Mutating an antibody Fv against a DsrH-like protein

The target is an archaeal DsrH-like protein: MNGGELLDDSENTTRDVFLLTKPPKSDRAKICLRLAALSKNAILYLAGDGVYNLLGDAIEALPSARIFACKEDLEARGVQPGRIAETHCDFYDILVEEMMLDGNRIYTF

The starting Fv, numbered sequentially along each chain, is: VH: QVQLKESGPGLVAPSQSLSITCTVSGFSLSKKLMSWIRQPPGKGLEWLGVIGSRGYTKYNSAFLSRLSISKDNSKSQVFLKMNSLQTDDTAIYYCVRWIGGPDQVWGAGTTVTVSS VL: DVLMTQTPLSLPVSLGDQASISCRSSQSEEDILEFLFREWYLQKPGQSPQLLIYKLSNRGSGVPDRFSGSGSGTDFTLKINRVEAEDLGLYYCFQILPGQFTFGGGTKLEIK

Backbone model:
Amino acid sequence: MNGGELLDDSENTTRDVFLLTKPPKSDRAKICLRLAALSKNAILYLAGDGVYNLLGDAIEALPSARIFACKEDLEARGVQPGRIAETHCDFYDILVEEMMLDGNRIYTF
Amino acid sequence: QVQLKESGPGLVAPSQSLSITCTVSGFSLSKKLMSWIRQPPGKGLEWLGVIGSRGYTKYNSAFLSRLSISKDNSKSQVFLKMNSLQTDDTAIYYCVRWIGGPDQVWGAGTTVTVSS
Amino acid sequence: DVLMTQTPLSLPVSLGDQASISCRSSQSEEDILEFLFREWYLQKPGQSPQLLIYKLSNRGSGVPDRFSGSGSGTDFTLKINRVEAEDLGLYYCFQILPGQFTFGGGTKLEIK
């Protein structure tokens, strides 16, 4: 069967998409991570200061969420993604397509 | 070198349909989001719609009932079709690779005049 | 639908002046991705639009440092320190929202 697509099957794929731009310990980041932990189909995008959340333990409490981090923002801040986050040079392309898909719910912090 | 070239009919009568082709080169159409934007004479930019890397489309709600965007990856072409033209559809029509980021490219545009 | 209000519509200047152009989004502040997807474009006479500012405040390739972007909440601003003749033309703000791309109405920067 085919492979190599960036996203899963286009048919009726519904996600709760969490974009986190605030650093750890902020109220916005705490709320974001709690909501993502409660979501059955979460994908978490880390951009800007949001990439600093990879340095804390709270993000490891998201057992089922996929986590993307902006490569440029990681490099600018000296943050390593570790094994928990995927990094892509196409971060914004992926995120913009997520924002355009019907059925996805977009939550920003 | 990335290039985008719009090709359209120039002059169209009211109530007819518009078809414009954007031919691209220098990148794979299957990997980039493409958008159509127009500019009526003396007026601002209007986003019409977008087609994603895998073919999903999203349209400006003002045009939803009469607009269709499609593409052919093997021919490196993106298509715009708009039905029921009126004179206020007179505009320059642009195709654009990946609007919304630093790595975008605009075509030169093609002028469409809707006149009897 | 979300509206973008861009002001002023016309901005007459003398060369060397500072210029400031503003945009306001009608969406709720709690849903705004202001610094990731807010951009400014310049359209010079007879040309296609070209990117000036992306991610609220980042200059595009080859854009002089007299251009700067800023903003917070529903509002964002382009400033030009010391306008030059090559800066004249139509300016547009732009924002990506879930399900739509949105342009402001435009500002004509022109000589007094």

Nothing here was measured: all structures and outcomes are computed predictions.

Q: In the starting design, VL Phe35 touches target Thr21, VL Lys55 bonds to target Asp73 and Tyr92, and VL Pro98 rests against target Met99 and Ile106. What does VL p.Phe35Glu + p.Lys55Asn + p.Pro98Leu do?

A: It is expected to reduce affinity. The mutant cannot be placed reliably on the target, so contacts offer no explanation.

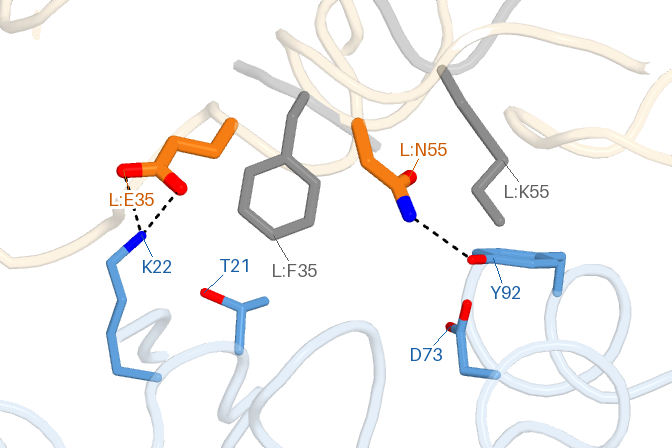
VL p.Lys55Asn + p.Phe35Glu with target Thr21, Asp73 and Tyr92; old side chains are gray, new ones orange and target residues blue. Throughout, dashed lines are the polar contacts of just the one model drawn; the description keeps to bonds found in a majority of the models.

Q: VH Lys32 forms a salt bridge with target Asp93, and VH Tyr56 lies against target Leu101. How does VH p.Lys32Tyr + p.Tyr56His fare?

A: Predicted binding is essentially unchanged. Histidine keeps the leucine contact, while the new tyrosine finds no steady partner, suggesting the salt bridge is dispensable.

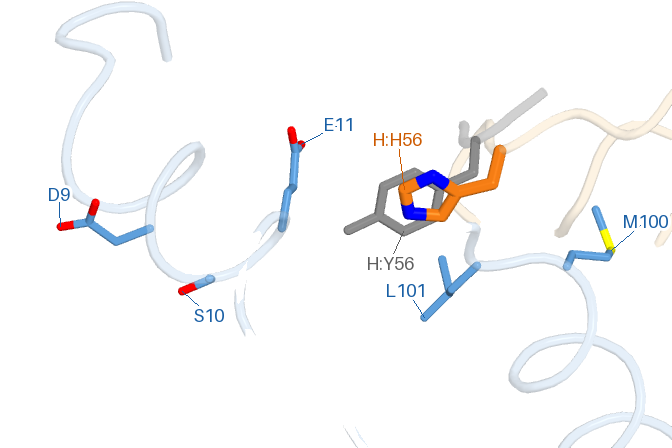
VH p.Tyr56His with target Met100 and Leu101.

Q: VL Ile96 and Leu97 graze target Met99 and Met100, the former also target Val96. What follows from VL p.Ile96Leu + p.Leu97Phe?

A: Expected affinity stays level. The leucine settles against target Val96 and Met99, but the phenylalanine hardly engages, and losses elsewhere may offset the gains.

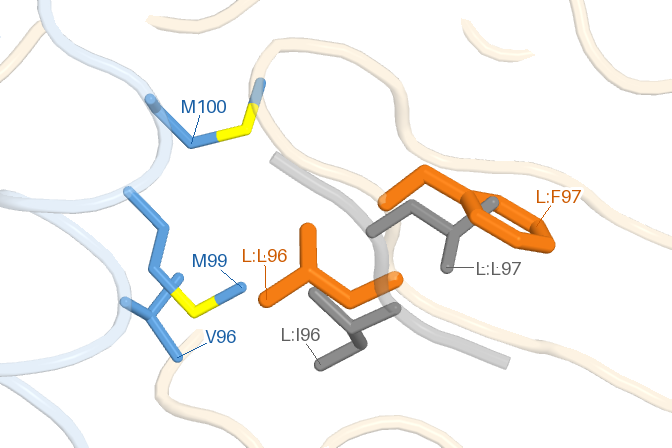
VL p.Ile96Leu + p.Leu97Phe with target Val96, Met99 and Met100.

Q: VH Trp98 touches target Tyr92 and hydrogen-bonds to target Asp93, VL Pro98 meets target Met99 and Ile106, and VL Gln100 skims target Met100. What about VH p.Trp98Phe + VL p.Pro98Gln + VL p.Gln100Ile?

A: Predicted binding is about the same. The phenylalanine contacts target Tyr92, Asp93 and Val96, while neither new VL residue engages firmly. Fresh contacts may balance those lost.

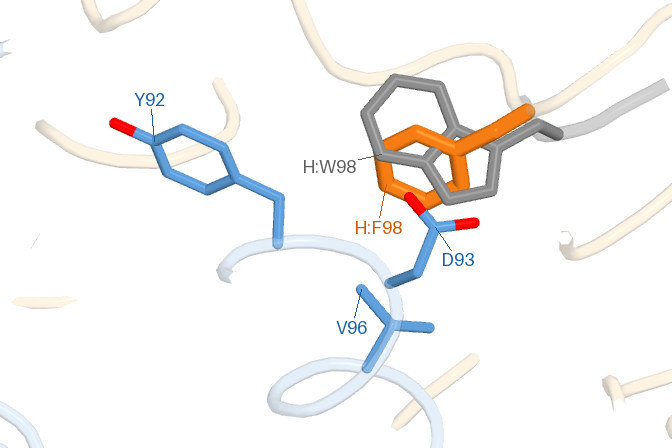
VH p.Trp98Phe with target Tyr92, Asp93 and Val96.

Q: VL Gly99 shares a backbone hydrogen bond with target Met99, and VL Gln100 brushes target Met100. What does VL p.Gly99Leu + p.Gln100Asn bring?

A: No real change in affinity is expected. Both positions lose contact, perhaps compensated by a new salt bridge between VH Arg54 and target Glu97.

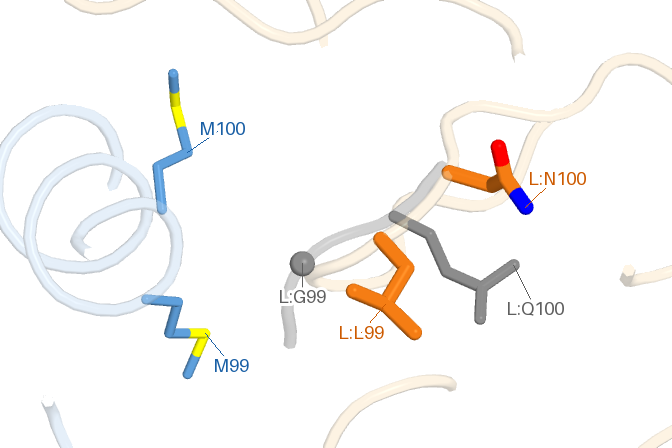
VL p.Gly99Leu + p.Gln100Asn with target Met99 and Met100.

Q: What happens with VH p.Trp98Phe alone, replacing the ring that meets target Tyr92 and Asp93?

A: Predicted binding holds steady, so the starting design remains the current lead. Phenylalanine only grazes target Asp93 and cannot donate tryptophan's hydrogen bond, which therefore seems inessential here.

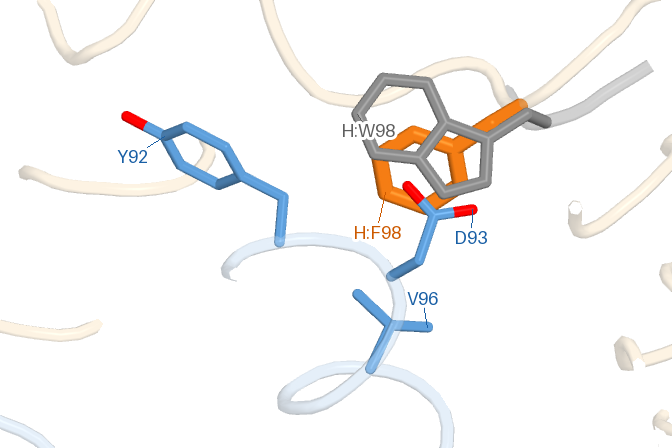
VH p.Trp98Phe beside target Tyr92, Asp93 and Val96.

Q: VH Leu33 leans on target Glu97, while VL Glu30 has no steady partner. How does VH p.Leu33Met + VL p.Glu30Asp compare?

A: This mutant is expected to enhance affinity and becomes the current lead. The flexible methionine reaches both Val96 and Glu97 on the target helix, and the shorter aspartate hydrogen-bonds to Thr108 on a target strand. Either could explain the gain.

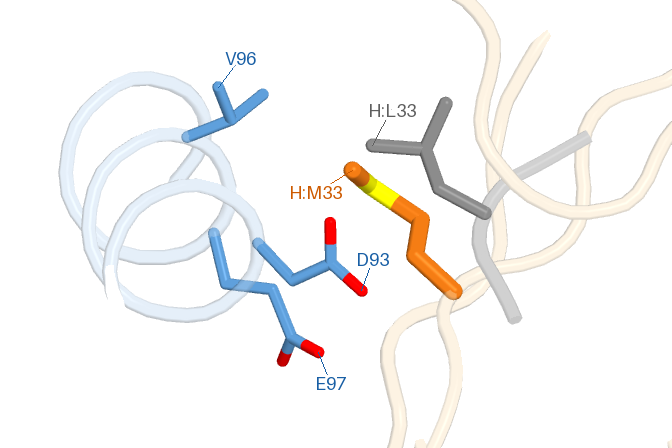
VH p.Leu33Met with target Asp93, Val96 and Glu97.

Q: VL Leu33 sits against target Met99 and Thr108. What does the same exchange do on this chain, as VL p.Leu33Met?

A: Predicted binding is reduced. Methionine keeps both partners, but VL Asp30 loses its packing against target Thr108. Branched leucine may hold this CDR-L1 loop in a better shape.

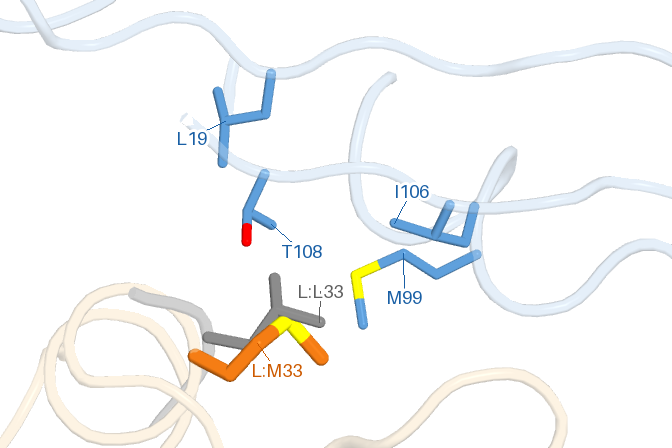
VL p.Leu33Met with target Met99 and Thr108.

Q: VH Lys31 lacks a steady contact, VH Met33 touches target Val96 and Glu97, and VH Tyr56 meets target Leu101. What comes of VH p.Lys31Ser + p.Met33Leu + p.Tyr56His?

A: Affinity is expected to fall. The leucine and histidine retain those partners and the serine skims target Asp90, but CDR-L3 of VL loses contacts with target Val96, Met99 and Ile106. The cost may be indirect.

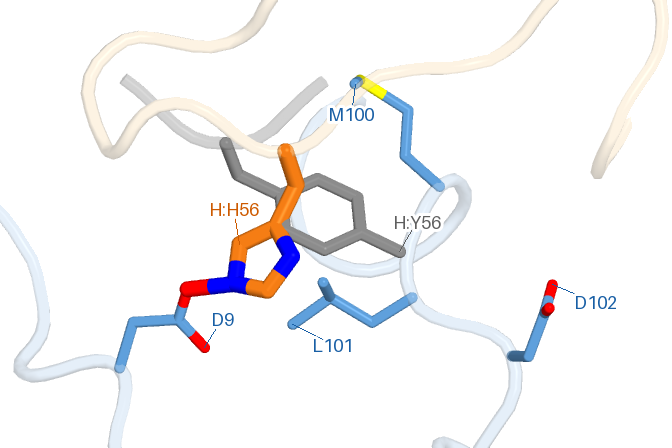
VH p.Tyr56His with target Met100, Leu101 and Asp102.

Q: VL Asp31 has no steady partner, VL Ile32 contacts target Thr108 and Phe109, and VL Phe101 covers target Val96 and Met100. What about VL p.Asp31Phe + p.Ile32Thr + p.Phe101Val?

A: These mutations are expected to reduce affinity. Threonine keeps only target Thr108, valine scarcely reaches target Met100, and the new phenylalanine finds no partner. Lost hydrophobic contact is a plausible cause.

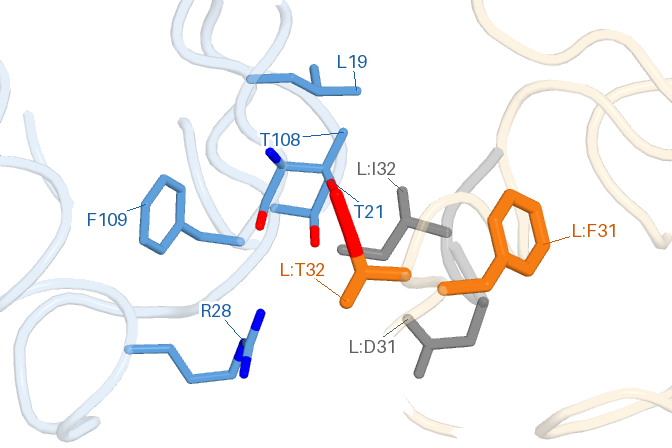
VL p.Ile32Thr + p.Asp31Phe with target Thr108 and Phe109.

Q: VH Tyr56 touches target Leu101, VL Asp30 hydrogen-bonds to target Thr108, and VL Ile96 meets target Val96. How does VH p.Tyr56Arg + VL p.Asp30Leu + VL p.Ile96Met fare?

A: Predicted binding drops. Methionine adds contacts with target Met99 and Met100, but the arginine and leucine hardly engage. Losing the ring contact and the hydrogen bond probably outweighs that addition.

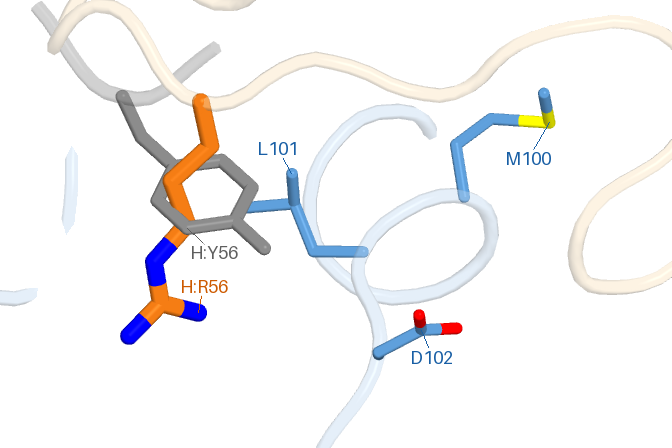
VH p.Tyr56Arg with target Leu101 and Asp102.

Q: VH Tyr56 rests on target Leu101, VH Gly100 makes no steady contact, and VL Leu97 brushes target Met99 and Met100. What does VH p.Tyr56His + VH p.Gly100Phe + VL p.Leu97Thr do?

A: Predicted binding is improved, and all three join the current lead. The phenylalanine lies against target Tyr92 and gains a backbone hydrogen bond with target Asp93, while the other two keep their predecessors' contacts. The added ring is the likeliest contributor, though it is not tested alone. Meanwhile, VH Lys32 loses its salt bridge.

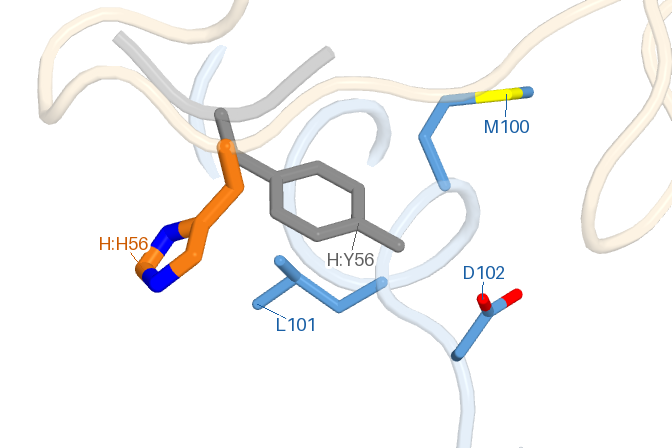
VH p.Tyr56His beside target Met100, Leu101 and Asp102.

Q: VH Lys32 now only skims target Asp90, Asp93 and Glu97. What is the effect of VH p.Lys32Tyr here?

A: It is expected to enhance affinity and is carried forward. Tyrosine merely grazes target Glu97, so contacts do not explain the gain. The earlier mutant containing it was neutral, perhaps because lysine then had a salt bridge to lose.

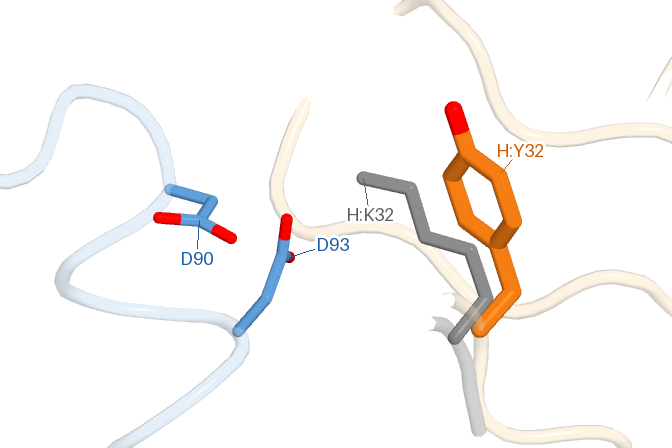
VH p.Lys32Tyr with target Asp90 and Asp93.

Q: VH Trp98 now lies against target Asp93 and Val96. What follows from VH p.Trp98Tyr?

A: Predicted binding is reduced. Tyrosine hydrogen-bonds to target Asp93 but gives up target Val96. Since phenylalanine was tolerated in the starting design, the hydroxyl or the changed surroundings may matter more than ring size.

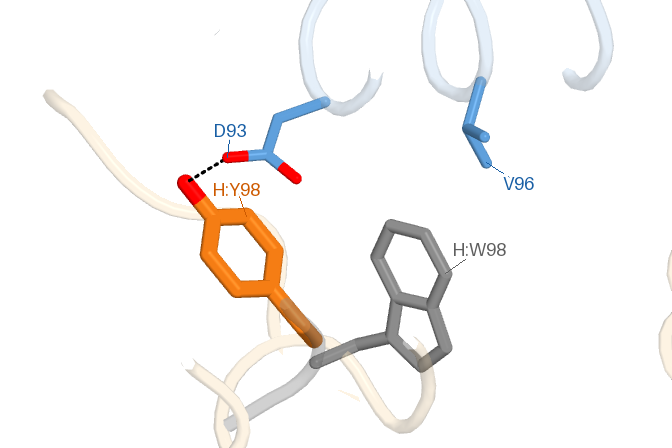
VH p.Trp98Tyr with target Asp93 and Val96.

Q: VL Ile32 nestles among target Thr21, Thr108 and Phe109. How does VL p.Ile32Phe compare?

A: Lower affinity is expected. The ring contacts target Thr21 and Ala47 instead, and VL Asp30 fits less closely against target Thr108. Phenylalanine may be too bulky to sit along this strand.

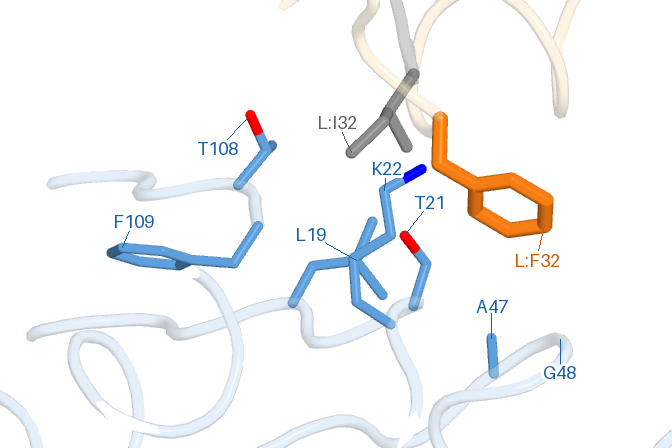
VL p.Ile32Phe with target Thr21, Ala47, Thr108 and Phe109.

Q: VL Ile96 touches target Val96. What does VL p.Ile96Glu do?

A: Predicted binding is sharply reduced. Glutamate scarcely reaches the valine, the Fv shifts, and other contacts with target Val96 and Thr108 disappear. Leucine and methionine both kept contact here, so placing a charge against this hydrophobic patch is the probable cause.

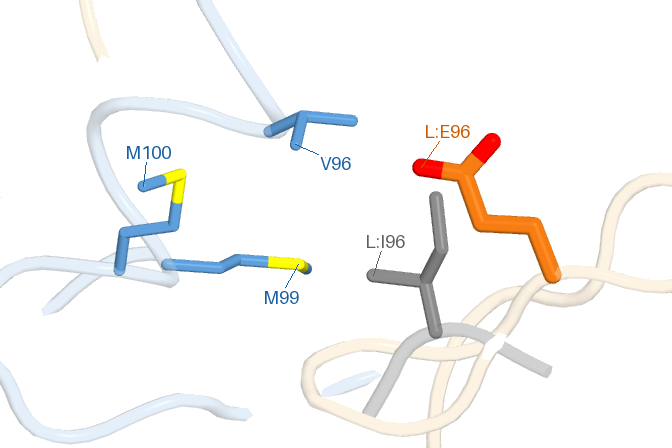
VL p.Ile96Glu with target Val96, Met99 and Met100.

The best design overall carries VH p.Lys32Tyr + p.Leu33Met + p.Tyr56His + p.Gly100Phe and VL p.Glu30Asp + p.Leu97Thr. Its interface is modelled with confidence, and its predicted binding is greatly improved over the start.

Its sequence is: VH: QVQLKESGPGLVAPSQSLSITCTVSGFSLSKYMMSWIRQPPGKGLEWLGVIGSRGHTKYNSAFLSRLSISKDNSKSQVFLKMNSLQTDDTAIYYCVRWIFGPDQVWGAGTTVTVSS VL: DVLMTQTPLSLPVSLGDQASISCRSSQSEDDILEFLFREWYLQKPGQSPQLLIYKLSNRGSGVPDRFSGSGSGTDFTLKINRVEAEDLGLYYCFQITPGQFTFGGGTKLEIK

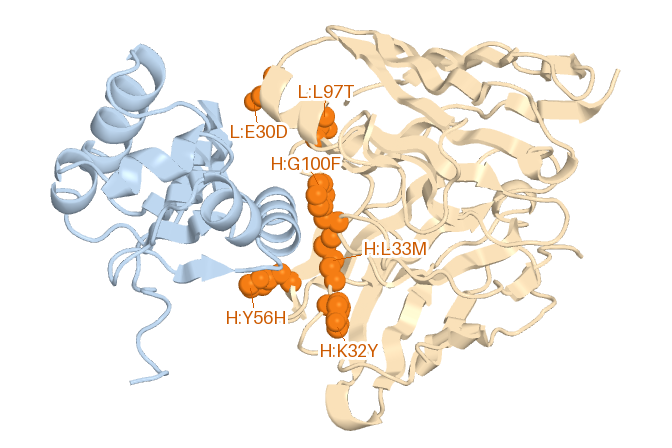
The final complex, with the target pale blue, the binder pale orange and side chains that differ from the start as orange spheres.

The predictions favor hydrophobic cover for the target helix from Tyr92 to Met100. Aromatic rings at VH 98, VH 100, VL 37 and VL 101 supply it, together with VL Leu33, Leu36, Ile96 and Pro98. Along the target strand bearing Thr108 and Phe109, they favor a short hydrogen-bonding residue at VL 30 and isoleucine at VL 32.

Around this core, VH Met33 and Ser53 meet target Glu97, a histidine or tyrosine ring at VH 56 touches target Leu101, and VH Lys58 pairs with target Asp102. Tyrosine is preferred to an unpaired lysine at VH 32.

Above all, the predictions argue against glutamate at VL 96. They also disfavor phenylalanine at VL 32, methionine at VL 33 and tyrosine at VH 98. Shrinking VL Phe101 or removing the VL Asp30 hydrogen bond looks risky too, although that evidence comes only from combined mutations.